Our target is a Roadblock/LAMTOR2 domain-containing protein from Actinophytocola.

Target sequence: MSQPQDSEWPSPLPRRGSAEDGRWGGLPTARRRPSTQQIVEDALHSVSGQEANVSGMLLASTDGLVLAADTDAVHLDTVAAMAAAAASIGSQFTDQANVGEASASLFEGDSGHVAVFPVAPRVLLVVFGRKDTTMGLFNIAARNALFLLQQTINEQWALDTRQ

Starting minibinder: MEIDELYKKLDKEEKRLYLLMLLFFRGSEEEQEEFARAAYKFIKEARKEMGEDFDMDEVFRRFGEFKREFRRRR

All the structures and binding effects here were computed, and none was measured.

The first step made two swaps in the binder, Leu23Ile and Arg26Ser. Leu23, in helix 2, had rested against target Ile153, and Arg26, in the following loop, had hydrogen-bonded to target Asn154. For this variant, the predicted strength of binding shrank, so the starting design remained our reference, the best so far. Ile23 shifted to target Leu59 and Val123, with a backbone hydrogen bond to Gln150, while Ser26 found no lasting partner. Either the altered packing or the lost Asn154 bond could have been responsible.

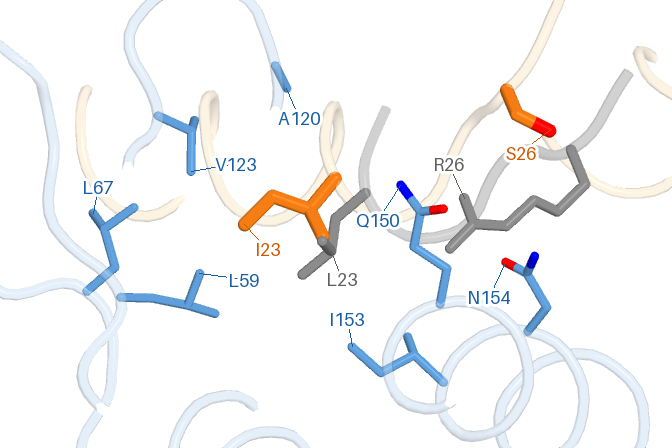
Leu23Ile and Arg26Ser near target Leu59, Val123, Gln150, Ile153 and Asn154, with old side chains gray, new ones orange and target residues blue. Here and below, any dashes link polar atoms that lie close in one sampled model; only those that persist from model to model count as bonds in the text.

Next came Phe25Tyr, at a binder loop position that had no consistent contact with the target. This swap had a roughly neutral influence on predicted binding, and we kept the reference. Tyr25 reached target Trp157 and binder Arg26 gained a hydrogen bond to target Gln150, while binder Gln32 left target Pro121. Apparently these changes added up to little.

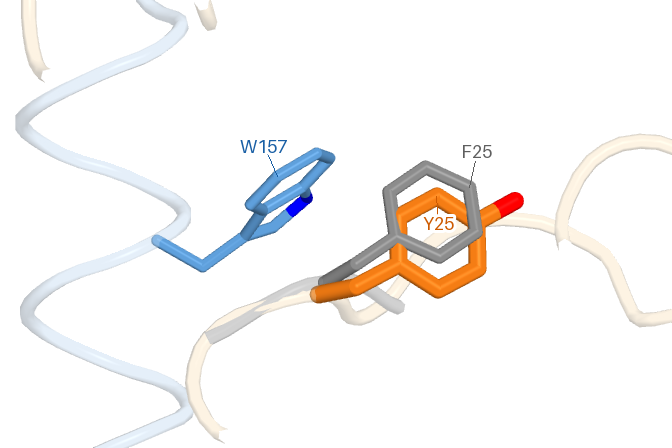
Phe25Tyr beside target Trp157.

Step three was Phe42Trp, in binder helix 3, where the phenylalanine had lain against target Pro12. With this swap, the binder's modelled affinity climbed, and the variant became the reference. Trp42 now packed against target Trp9, and its broader ring plausibly covered more of that target loop. Elsewhere, binder Arg68 gained a hydrogen bond to the backbone of target Asp160, and binder Arg73 lost its salt bridge to target Glu8.

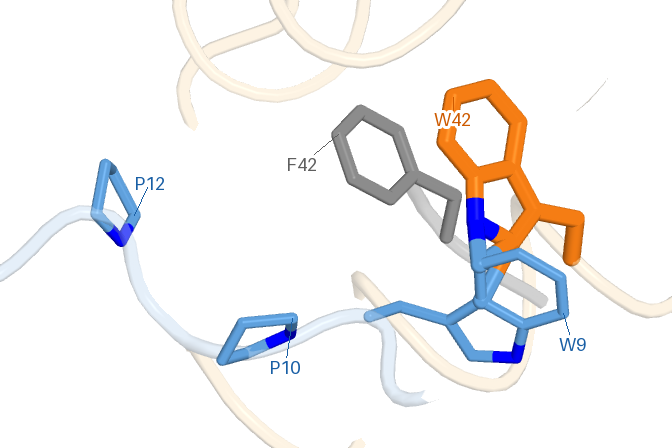
Phe42Trp with target Trp9, Pro10 and Pro12.

On that background, step four combined Leu20Tyr in helix 2 with Arg62Lys in helix 4. In the reference, Leu20 only grazed target Thr36 and Val40, and Arg62 had no stable partner on the target. The computed verdict was that the pair stabilized binding, so both swaps joined Trp42 in the reference. Tyr20 settled against target Thr36, Gln37, Val40 and Leu67, and hydrogen-bonded to the Leu67 backbone. Lys62 bonded to the backbone of target Ser11. The tyrosine may have filled space that leucine left open, while also offering a polar tip, but we can't divide the credit between swaps made together.

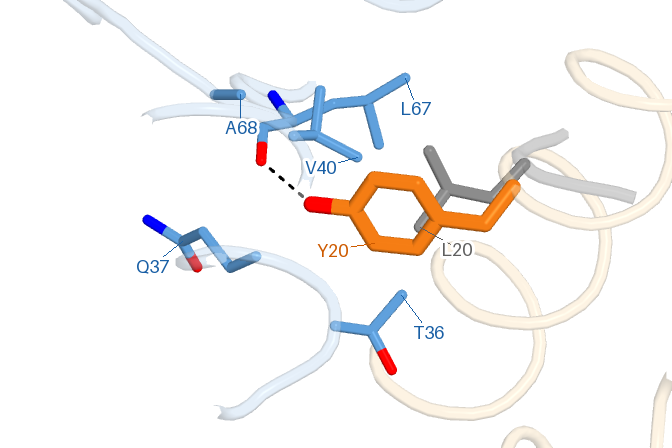
Leu20Tyr among target Thr36, Gln37, Val40 and Leu67.

Step five tried Arg61Phe in helix 4, where the binder's arginine had leaned on target Arg33, positive charge beside positive charge. For the Arg61Phe variant, the expected strength of binding persisted, and the reference stood. Phe61 still touched Arg33, and binder Leu23 picked up target Val119. Perhaps the repulsion had been mild, as it can be when water screens flexible side chains.

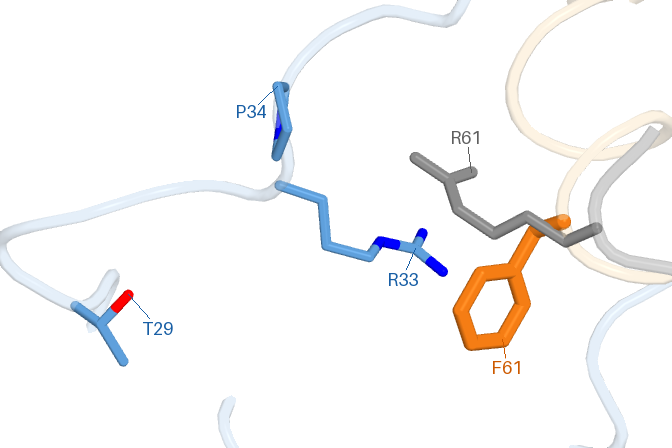
Arg61Phe near target Thr29, Arg33 and Pro34.

Step six paired Arg61Phe, again replacing that neighbor of target Arg33, with Gly27Ala, at a binder loop glycine lacking any regular target contact. Together they had a neutral influence on modelled binding, and neither was kept. Ala27 found no partner and Phe61 lay against Arg33 as before, so the added methyl group seemed to contribute little.

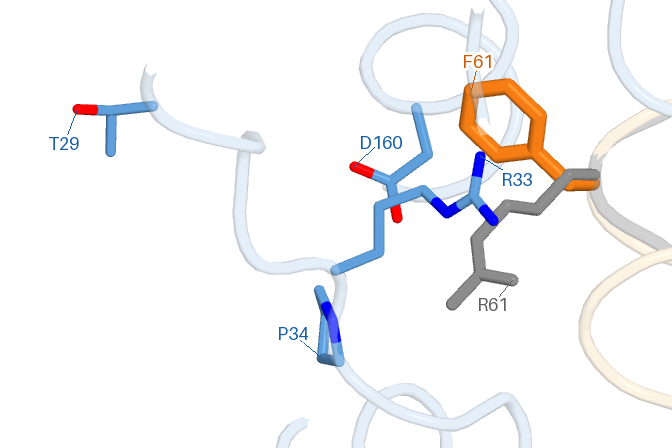
Arg61Phe with target Thr29, Arg33, Pro34 and Asp160.

Then we had Leu19Met, in binder helix 2. The leucine had nestled among target Leu67, Arg122 and Val123. Where this swap was made, predicted affinity fell steeply. Met19 kept Leu67 and Arg122 and reached target Ser61, but it lost Val123. Binder Arg73 also lost its hydrogen bond to the backbone of target Glu8. Since leucine and methionine are both hydrophobic, the likely issue was shape: a flexible, unbranched chain may have fitted this spot less snugly.

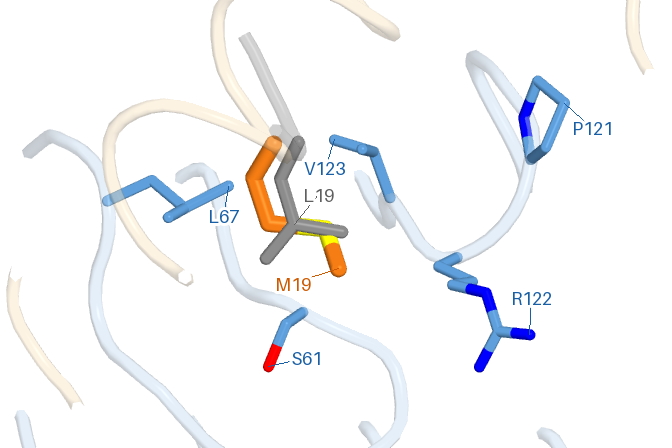
Leu19Met among target Ser61, Leu67, Arg122 and Val123.

Step eight brought Leu22Arg together with Gly27Ala. Binder Leu22, in helix 2, had touched target Pro121, while Gly27 had no steady partner. The predicted verdict on this change was neutral for binding, leaving the reference as it was. Arg22 maintained the Pro121 contact, although binder Gln32 lost its own. Arginine's hydrocarbon stem probably stood in for the leucine.

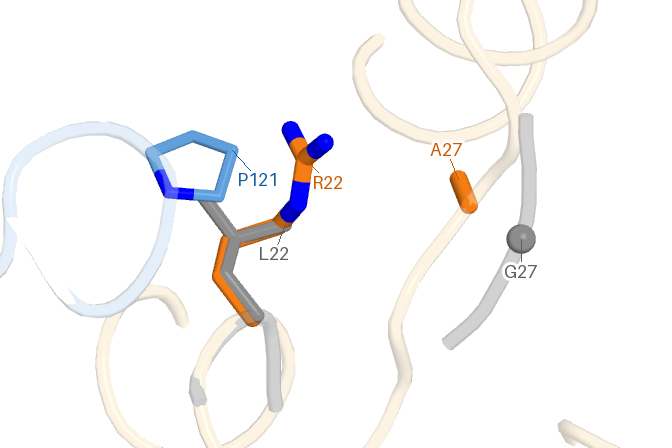
Leu22Arg and Gly27Ala with target Pro121.

In step nine the swaps were Leu23Val and Glu58Lys. Binder Leu23 had sat against target Ile153, and Glu58, in helix 4, had just brushed target Pro12, Pro14 and Arg33. For this variant, computed binding strength shrank, and the pair was dropped. Val23 contacted target Val123 in place of Ile153, and Lys58 only skimmed Pro12. Remember that isoleucine at position 23 had also let go of Ile153. Side chains that branch close to the backbone may have suited this site poorly, though each came with a second swap, here a charge reversal.

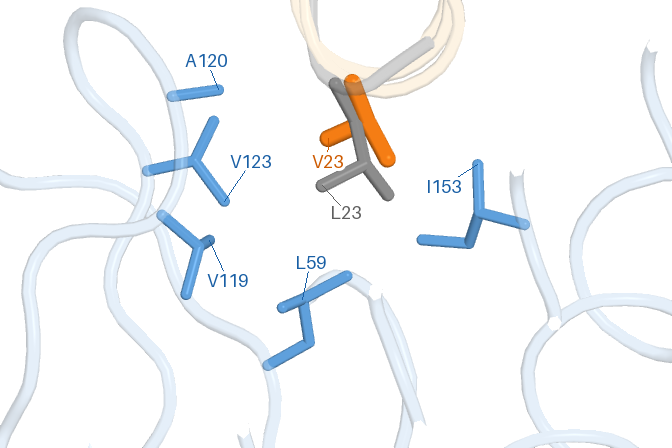
Leu23Val near target Leu59, Val119, Val123 and Ile153.

Step ten combined Arg16Ala in helix 2 with Ala46Val in helix 3. Binder Arg16 had hydrogen-bonded to the backbone of target Val66, and Ala46 had been tucked against target Pro12. These swaps strongly disfavored predicted binding. Ala16 lost the hydrogen bond and scarcely reached target Leu67, while Val46 held no lasting contact. Binder Met56 also left target Thr36, and binder Arg73 lost its bond to target Glu8. The cause could have been a missing polar anchor, a valine too bulky for its place, or both.

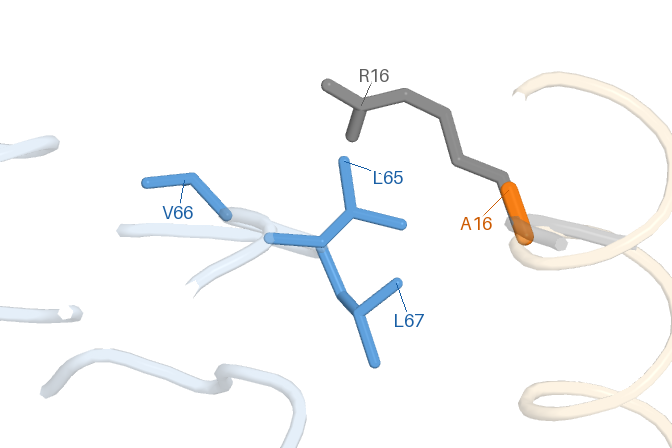
Arg16Ala beside target Leu65, Val66 and Leu67.

Step eleven made Leu19His and Ala38Leu. Binder Leu19 had contacted target Leu67, Arg122 and Val123, and Ala38, in helix 3, had touched target Trp9. With both swaps made, expected affinity slipped, and the reference stayed. His19 retained the leucine's partners and added target Ser61, and Leu38 still met Trp9, so the contacts alone didn't explain the decline. Burying a polar histidine may have carried a cost, but the larger residue at 38 could also have mattered.

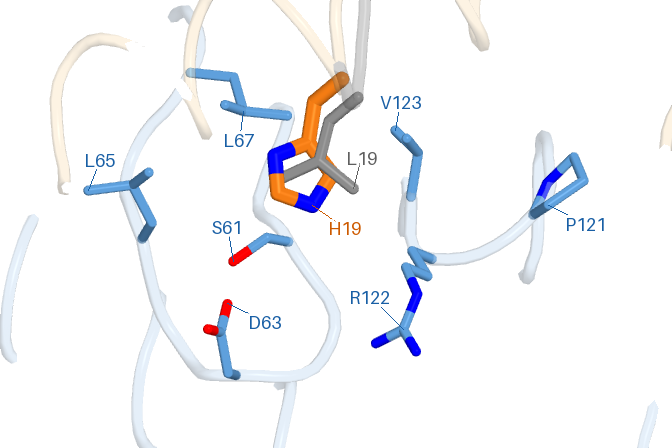
Leu19His among target Ser61, Leu67, Arg122 and Val123.

Step twelve took Leu22Arg by itself, replacing the binder leucine that lay on target Pro121. The verdict was no real change in modelled binding, and the swap was set aside. Arg22 again held Pro121, and binder Phe63 gained contact with target Trp157. This supported the idea that a long charged side chain could supply the packing needed here.

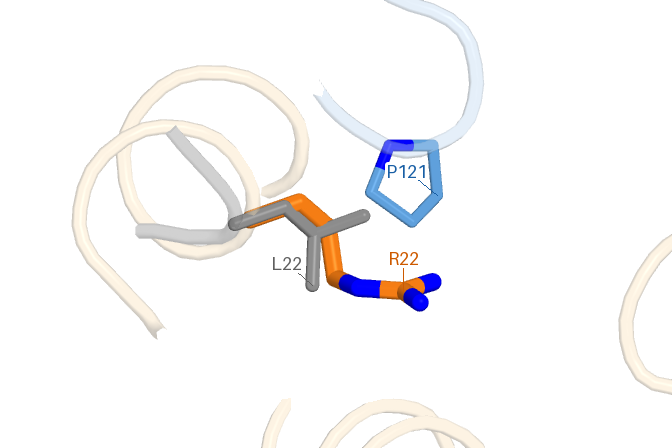
Leu22Arg beside target Pro121.

We then moved to helix 1 for Asp4Glu, where the binder's aspartate had formed a salt bridge with target Arg122. For this variant, predicted binding strength persisted, and the reference kept its aspartate. Glu4 made the same bridge, and binder Arg71 came to rest on target Trp157. The negative charge was apparently usable at either side-chain length.

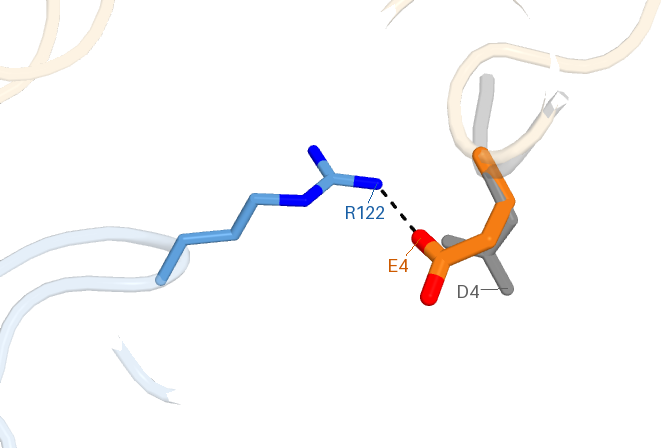
Asp4Glu with target Arg122.

Step fourteen was Phe24Tyr, in binder helix 2, where the ring had packed among target Val40, Ile153 and Trp157. The swap had a neutral influence on computed binding and wasn't adopted. Tyr24 kept Ile153 and Trp157 but lost Val40, and binder Arg73 lost its bond to the target Glu8 backbone. Preserving the aromatic ring probably preserved most of the useful packing.

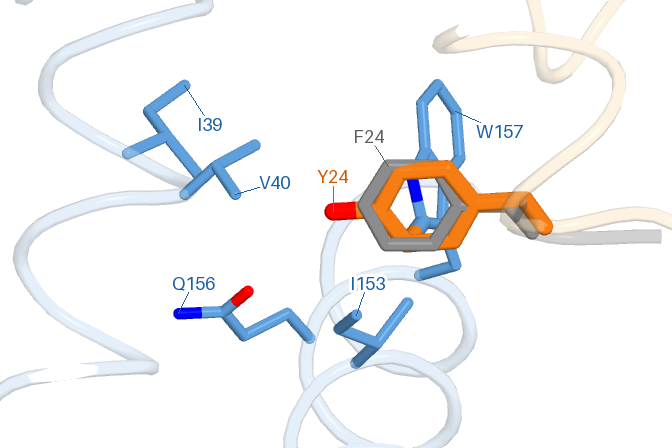
Phe24Tyr among target Val40, Ile153 and Trp157.

Step fifteen reversed a charge in helix 3 with Glu45Arg. The binder's glutamate had made only glancing contact with target Ser7 and Trp9. Where this swap was made, predicted affinity was preserved, and so was the reference. Arg45 hydrogen-bonded to the backbone of target Trp9 and lay against Pro12, but binder Glu49 lost its bond to target Ser11. Gains and losses along this loop may have cancelled.

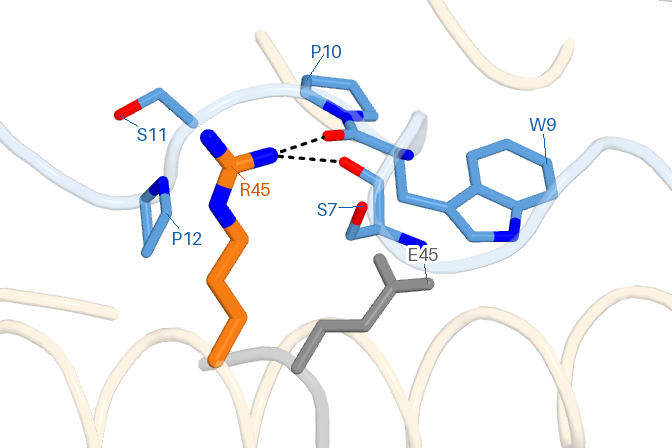
Glu45Arg along target Ser7, Trp9, Ser11 and Pro12.

Step sixteen tried Leu19Phe, again replacing the binder leucine between target Leu67, Arg122 and Val123. The computed verdict was that the change was heavily destabilizing for binding. Phe19 spread across target Ser61, Leu65, Leu67 and Arg122 but missed Val123, as methionine had. Histidine had kept Val123, and its variant had fallen less far. Taken together, these results suggested that both leucine's compact shape and its nonpolar character mattered.

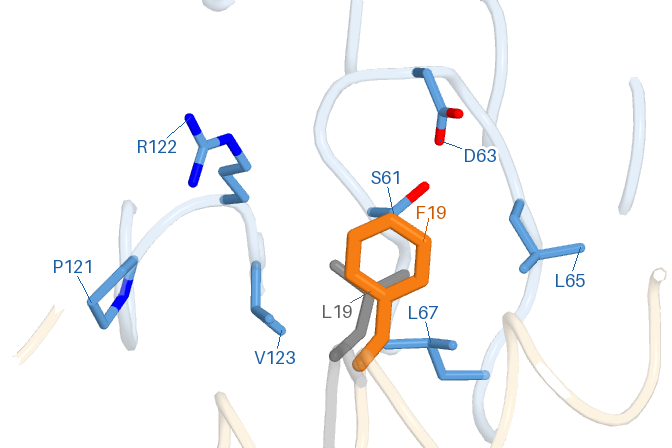
Leu19Phe among target Ser61, Leu65, Leu67, Arg122 and Val123.

So the best design overall was the reference from step four, carrying Leu20Tyr, Phe42Trp and Arg62Lys. It was predicted to bind far better than the starting design, and its interface was modelled with confidence.

Final sequence: MEIDELYKKLDKEEKRLYLYMLLFFRGSEEEQEEFARAAYKWIKEARKEMGEDFDMDEVFRKFGEFKREFRRRR

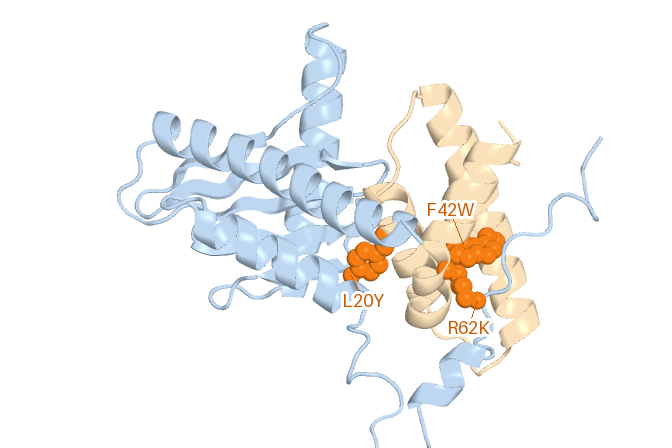
The whole final complex, with the target pale blue, the binder pale orange, and binder Tyr20, Trp42 and Lys62 as orange spheres.

What, then, does this target want from a binder? The predictions favored a closely fitted, largely hydrophobic helix 2. That meant leucine at 19 against target Leu67, Arg122 and Val123, probably leucine at 23 against target Ile153, and an aromatic ring at 24 against target Ile153 and Trp157. They also favored tryptophan at binder position 42, facing target Trp9, and, as a pair, tyrosine at 20 and lysine at 62, each hydrogen-bonding to the target's backbone.

Around that core, the favored design kept an acid at position 4 for target Arg122, arginine at 16 for the backbone of target Val66, and a small alanine at 46 beside target Pro12. Binder positions 22, 25, 27, 45 and 61 tolerated the swaps tried, with no clear predicted benefit even where new contacts appeared.

The predictions argued most directly against methionine or phenylalanine at binder position 19. From paired swaps, they also cautioned against histidine at 19 with leucine at 38, against isoleucine or valine at 23, and especially against shortening Arg16 while enlarging Ala46.